The target is the lysozyme inhibitor LprI-like N-terminal domain-containing protein from Flavobacterium.

Target sequence: MCFGFCQSQTIKTLNKIKTDHQSCLDKGDYMLGCSLDYYKKTDSLLNVVYNKIRLKLNTTEKRKFKNEQLGWLKKKDSYFRKVEKNTKNEVGDIIGSDLRMIITDKEADFVFDRVEELIKRL

Starting minibinder: MSLYRRVSLLAKDMNEEEAKALKKALLEQAARSAKAEGYSEKEIQQIVNATRIIADYVDERRGQ

The predicted pose of the binder on its target:
Amino acid sequence: MCFGFCQSQTIKTLNKIKTDHQSCLDKGDYMLGCSLDYYKKTDSLLNVVYNKIRLKLNTTEKRKFKNEQLGWLKKKDSYFRKVEKNTKNEVGDIIGSDLRMIITDKEADFVFDRVEELIKRL
Amino acid sequence: MSLYRRVSLLAKDMNEEEAKALKKALLEQAARSAKAEGYSEKEIQQIVNATRIIADYVDERRGQ
Repeated sequence: MCFGFCQSQTIKTLNKIKTDHQSCLDKGDYMLGCSLDYYKKTDSLLNVVYNKIRLKLNTTEKRKFKNEQLGWLKKKDSYFRKVEKNTKNEVGDIIGSDLRMIITDKEADFVFDRVEELIKRL
Repeated sequence: MSLYRRVSLLAKDMNEEEAKALKKALLEQAARSAKAEGYSEKEIQQIVNATRIIADYVDERRGQ
């Protein structure tokens, strides 16, 4: 039965993205780059998982799932604006890079939570 | 070395009470340093706020 095995492999992939992010930060070099990579990989996996779920759905279910995802995208946009507003600061480049890293990590965490939620529906 | 990295290294082995004292000291030092550099009160508030955001994130990462 591939159903439970596919979930298990996908959750392992998701968790590795997060542990690689922490390992990258622990090196102390290029920390904003660590966060950008974390976001990119997590967002990519969201698209993969979303598309895999769609393959199992009939026409009516696909429409409902698309509307659910569009609703989540609105929540994501609202959250990203809030994080950027609350964390944005008009200080110099060095502090600015740290703040950009923090913003990116919070945004990636938001996407991560959605991927984790969707994996349960594979 | 970024401020995040410096604070993270300083806090590495601190307990909760020590980390709170470090945060307070960092914010007070940021305010004093900015005032000495001639920044406006608005700019000082921005620098202190950025320092707080970074210190809070170090604490968040340590708790993971």

All the structures and binding outcomes here are computed predictions, and none has been measured.

We begin with two substitutions in the binder's third helix, Q46->Y and I53->K. Q46 makes a backbone hydrogen bond to target N89, and I53 rests against target T87 and L99. Predicted binding is sharply reduced, and no reliable complex emerges. A charged lysine beside a leucine may be costly, but we cannot separate the two changes.

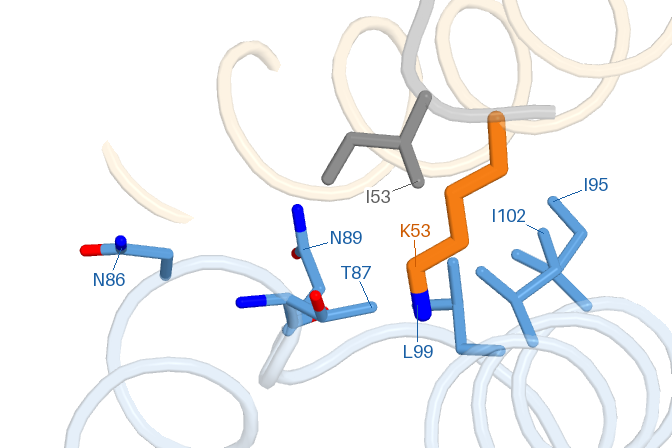
I53->K overlaid on the earlier pose near target T87, L99 and I102, with the old side chain gray, the new one orange and target residues blue. In every panel, a dashed line is a polar contact in that particular model; the discussion ignores those that don't recur across predictions.

Next is R61->S, farther along that helix, where the arginine hydrogen-bonds to target Q22 and touches target L25. This variant is expected to be a much weaker binder. Its placement becomes uncertain, and serine is probably too short to replace either contact.

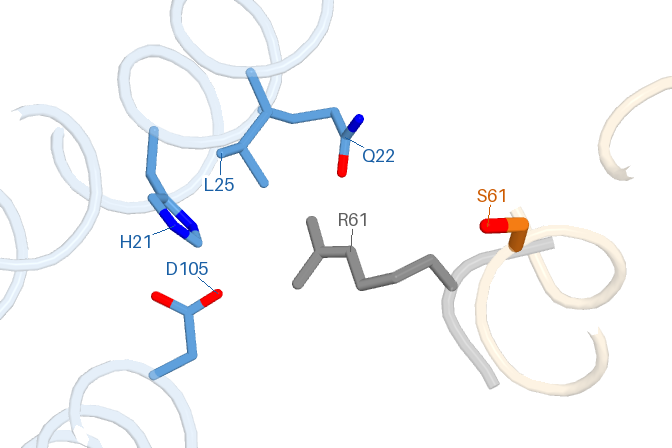
R61->S overlaid on the earlier pose, beside target Q22 and L25.

Now we pair R5->S with N49->S. R5, in the binder's first helix, hydrogen-bonds to the backbone of target D26 and lies against target G28, while binder N49, in the third helix, has no steady partner. The calculation strongly disfavors the pair and cannot place it reliably. Losing the arginine's reach is a plausible cause, though N49->S may contribute.

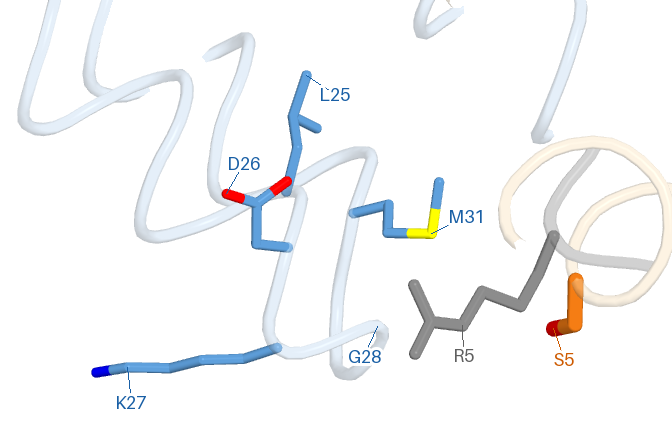
R5->S overlaid on the earlier pose, near target D26 and G28.

What about I53->H alone, replacing the isoleucine that meets target T87 and L99? It is computed to be highly unfavorable, with no dependable binding geometry. This patch seems to prefer an aliphatic side chain to a polar ring.

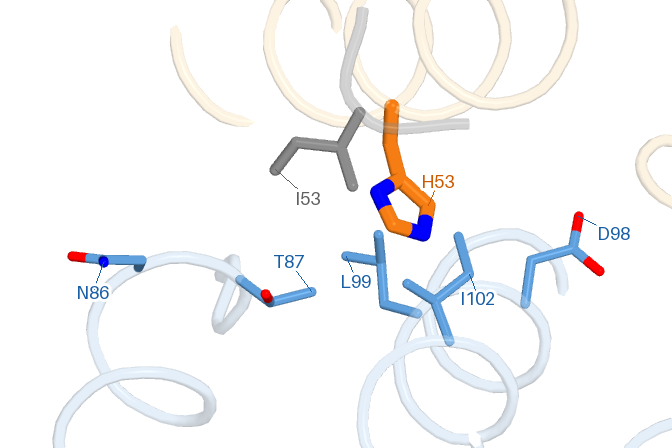
I53->H overlaid on the earlier pose, with target T87, L99 and I102.

Another variant combines R5->W, at the contact with target D26 and G28, and N49->I, at a position without steady contact. Predicted binding falls steeply, leaving the pose unresolved. Tryptophan's bulk may be a poor substitute for a flexible hydrogen-bond donor, although its effect is not isolated.

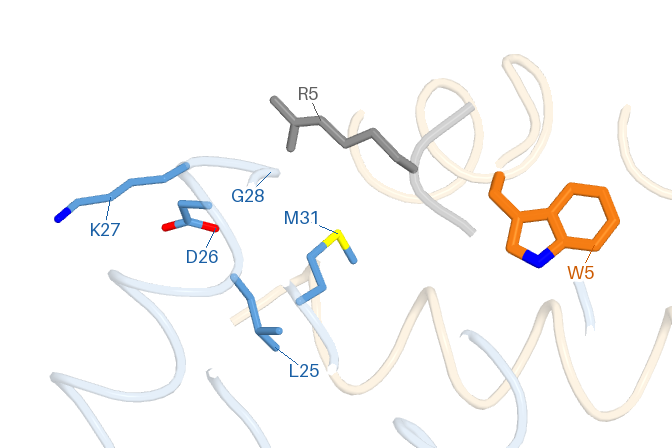
R5->W overlaid on the earlier pose, near target D26, G28 and M31.

Consider Y4->Q in the first helix. The tyrosine nestles against target M31, D98 and M101, and its backbone hydrogen-bonds to that aspartate. The substitution is predicted to destabilize the complex. Glutamine keeps the backbone bond and the contact with target M101 but loses the other packing, while the third helix trades contacts with target T87 and N89 for E90. The methionines probably favor a broad, nonpolar ring.

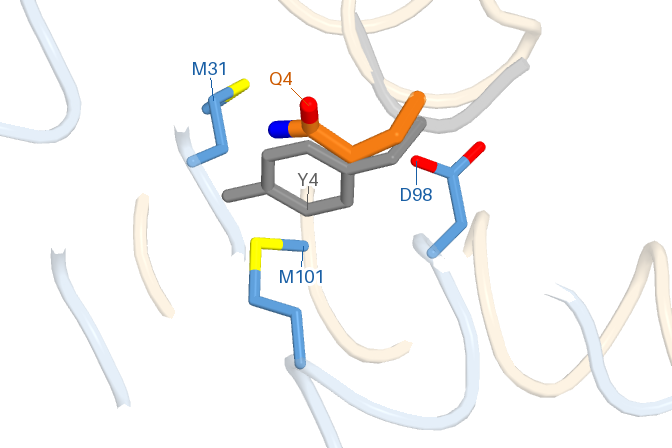
Y4->Q among target M31, D98 and M101.

Still working from the starting design, we make R5->I alone, replacing the partner of target D26 and G28. The result is expected to be a far weaker binder, with no trustworthy pose. An isoleucine side chain cannot donate a hydrogen bond to the target backbone, which likely matters here.

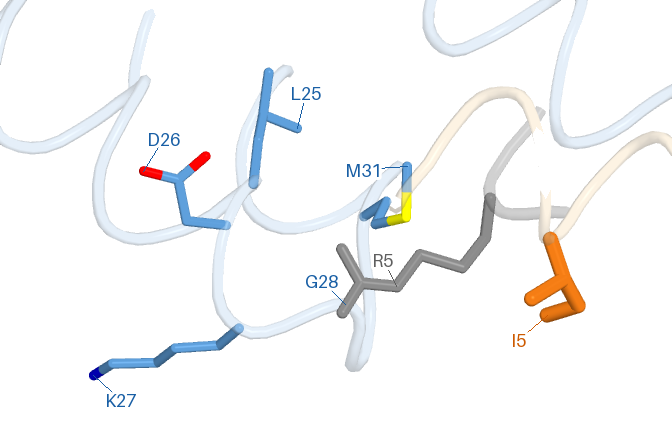
R5->I overlaid on the earlier pose, beside target D26 and G28.

Now take L3->E, at the start of the first helix, where leucine engages target D98 only through a backbone hydrogen bond. Predicted binding is improved, and this becomes the best design so far. Glutamate keeps that bond and adds no contact of its own. Elsewhere, binder N49 now touches target E90 and hydrogen-bonds to its backbone, and binder R52 forms a salt bridge with it, as contacts with target T87 and N89 disappear. The same rearrangement accompanied Y4->Q, so the contacts alone do not explain the gain.

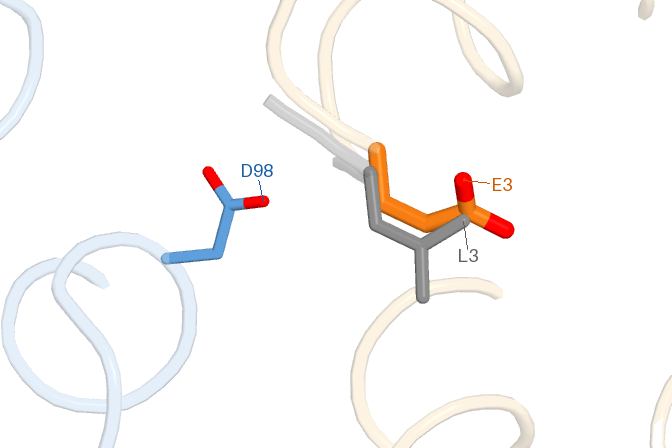
L3->E next to target D98.

With E3 carried forward, we add Y4->F and E18->Q. The tyrosine touches target M31 and M101 and makes its backbone bond to target D98, while binder E18, in the second helix, has no steady contact. The calculation favors this variant, and both substitutions enter the best design so far. Phenylalanine preserves those contacts and also packs against target D98. Dropping the hydroxyl may let the ring settle better by the methionines, but E18->Q could share the credit.

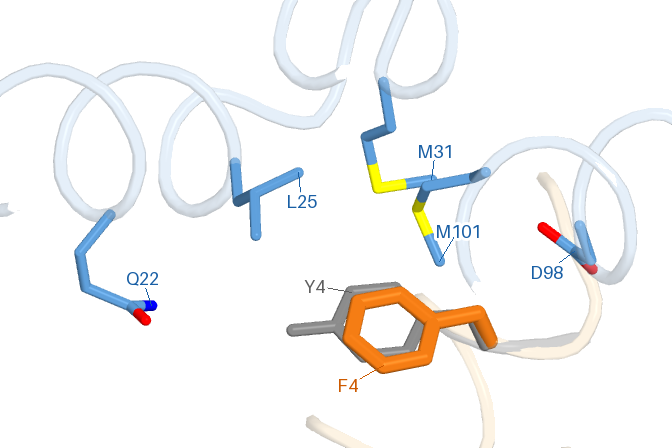
Y4->F with target M31, D98 and M101.

On that background come E3->F and A50->S. Binder E3 makes the backbone bond to target D98, and A50, in the binder's third helix, now sits against target V91. Together they are predicted to destabilize the complex severely. No reliable pose remains to inspect, but a hydroxyl may be unwelcome against valine.

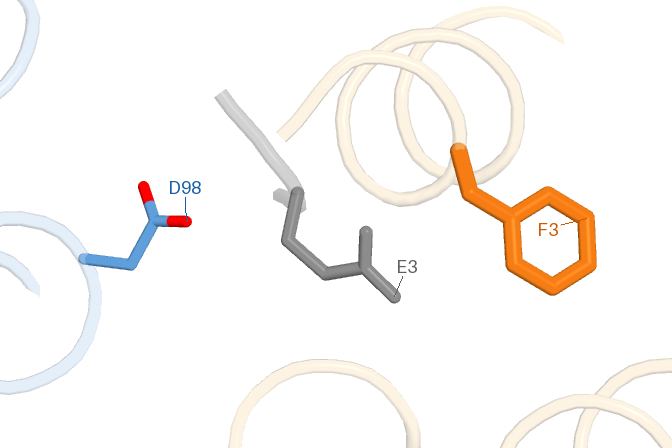
E3->F overlaid on the earlier pose, next to target D98.

The next variant joins Q18->E, at a position with no steady contact, to A50->S, facing target V91. Predicted binding is greatly reduced, and the binder's position is uncertain. Serine is common to this variant and the previous one, which suggests that this spot needs a nonpolar residue, though neither isolates it.

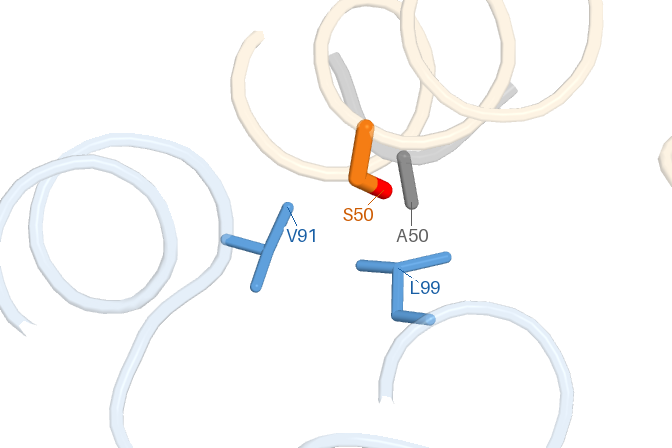
A50->S overlaid on the earlier pose, by target V91 and L99.

We turn to R5->Y, replacing the arginine that bonds to the backbone of target D26. This is computed to be very unfavorable. Tyrosine finds no lasting partner, the binder shifts, and binder A50 and R61 lose their packing against target V91 and L25, respectively. The arginine may therefore help position the whole binder.

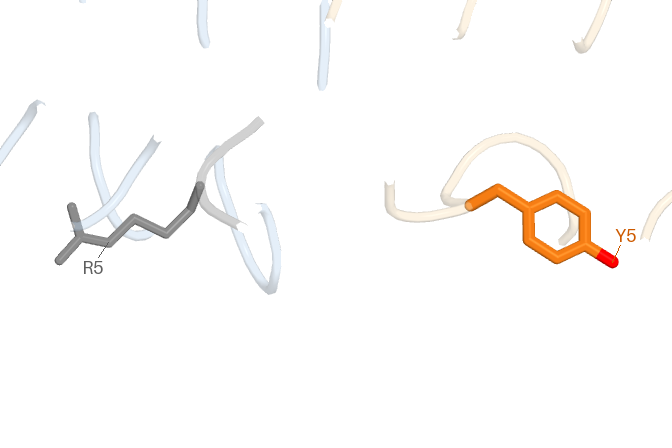
R5->Y with the old binder overlaid on the new pose, and no target residue near enough to draw.

Suppose R5->Y, at the contact with target D26, comes with E41->P, at a third-helix position lacking steady contact. The combination is heavily disfavored by the calculation. In a shifted pose, tyrosine reaches target M31, but binder F4 loses that methionine, and both E3 and F4 lose their backbone bonds to target D98. The new contact apparently cannot repay these losses, and the proline's role is unclear.

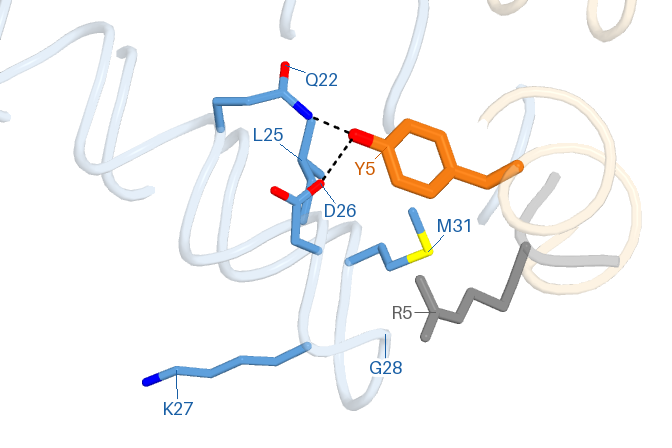
R5->Y near target D26, G28 and M31.

Now for F4->V with N49->K. The phenylalanine lies against target M31, D98 and M101, and the asparagine touches target E90 and bonds to its backbone. This variant is expected to be a weaker binder. Valine retains the ring's partners, while lysine touches target E90 without the hydrogen bond. Binder R52 also loses its salt bridge, and binder R61 its contact with target L25. Either valine's smaller surface or lysine competing with the nearby arginine could be responsible.

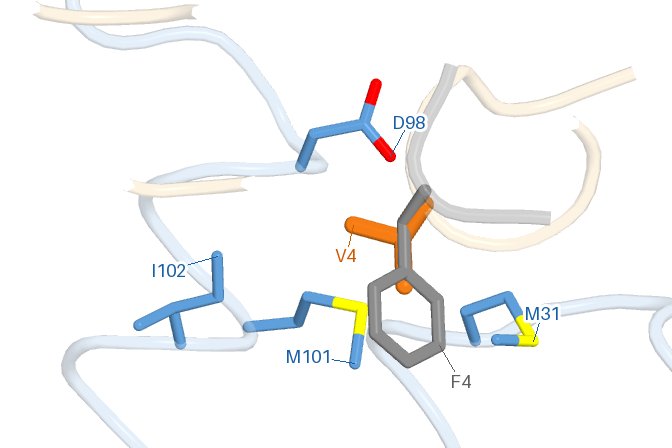
F4->V among target M31, D98 and M101.

M1->Q and E16->N alter the binder's N-terminus and second helix, where neither original residue steadily touches the target. Predicted binding is essentially unchanged, and the pair is not kept. The new residues find no steady partners either, which probably explains the result, although binder F4 loses its packing against target D98.

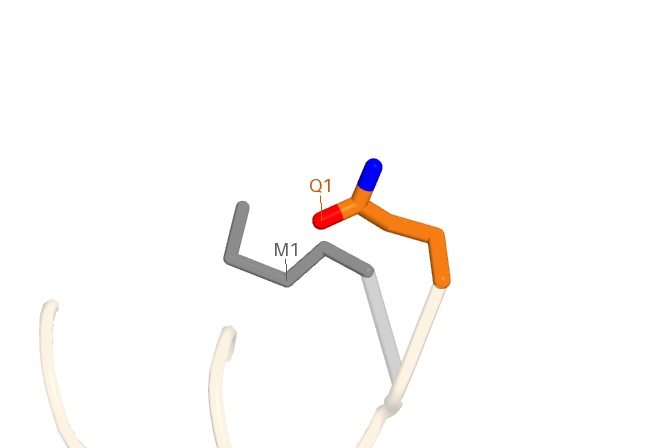
M1->Q, with no target residue close enough to show.

Then there is E3->Y, at a residue whose backbone bonds to target D98. It is computed to be about neutral, so glutamate stays. Tyrosine makes the same bond, as one might expect of a main-chain interaction. Negative charge thus seems unnecessary here, and tolerance of a ring casts further suspicion on A50->S in the earlier pairing with E3->F.

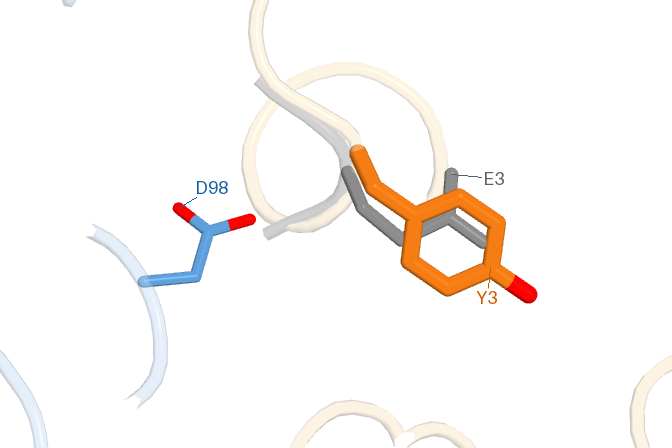
E3->Y next to target D98.

We also have F4->I with I53->W. Binder F4 contacts target M31, D98 and M101, while binder I53 now fits against target E90, L99 and I102. The pair is predicted to destabilize the complex greatly, and no convincing arrangement is found. Tryptophan may overfill its site, the loss of the phenyl ring may hurt, or both.

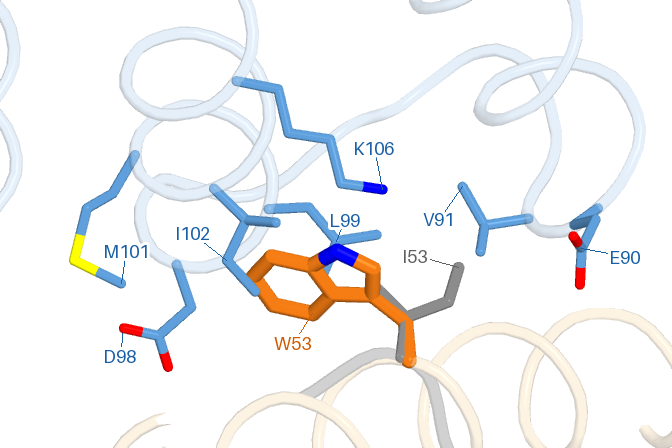
I53->W overlaid on the earlier pose, with target E90, L99 and I102.

The best design overall carries L3->E, Y4->F and E18->Q. It is expected to be a much stronger binder than the start, and its interface is modelled with confidence.

Final sequence: MSEFRRVSLLAKDMNEEQAKALKKALLEQAARSAKAEGYSEKEIQQIVNATRIIADYVDERRGQ

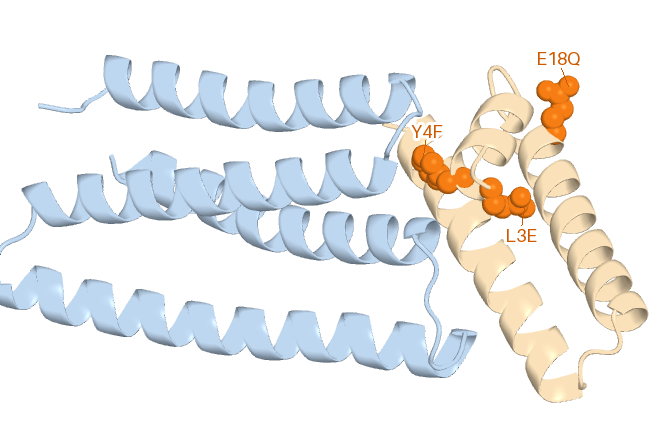
The final complex, with the target pale blue, the binder pale orange and the side chains from L3->E, Y4->F and E18->Q as orange spheres.

So what does this target want? Around the start of the binder's first helix, the predictions favor hydrogen bonds to target D98 from S2 and the backbones of residues 3 and 4. Glutamate or tyrosine serves at position 3. Position 4 does best with an aromatic ring against target M31 and M101, and position 5 with arginine reaching the backbone of target D26.

Along the third helix, the predictions favor small, nonpolar A50 against target V91, aliphatic I53 against target L99 and I102, N49 and R52 as polar partners for target E90, and the long R61 reaching target Q22 and L25. Binder I54 packs against target D98 and L99, and binder Y57 against target M101, I102 and D105, though neither is varied here. The calculations argue against replacing R5 or R61, shrinking residue 4, or making residue 53 polar. With less certainty, because the substitutions come in pairs, they also disfavor serine at 50, lysine at 49 and tryptophan at 53.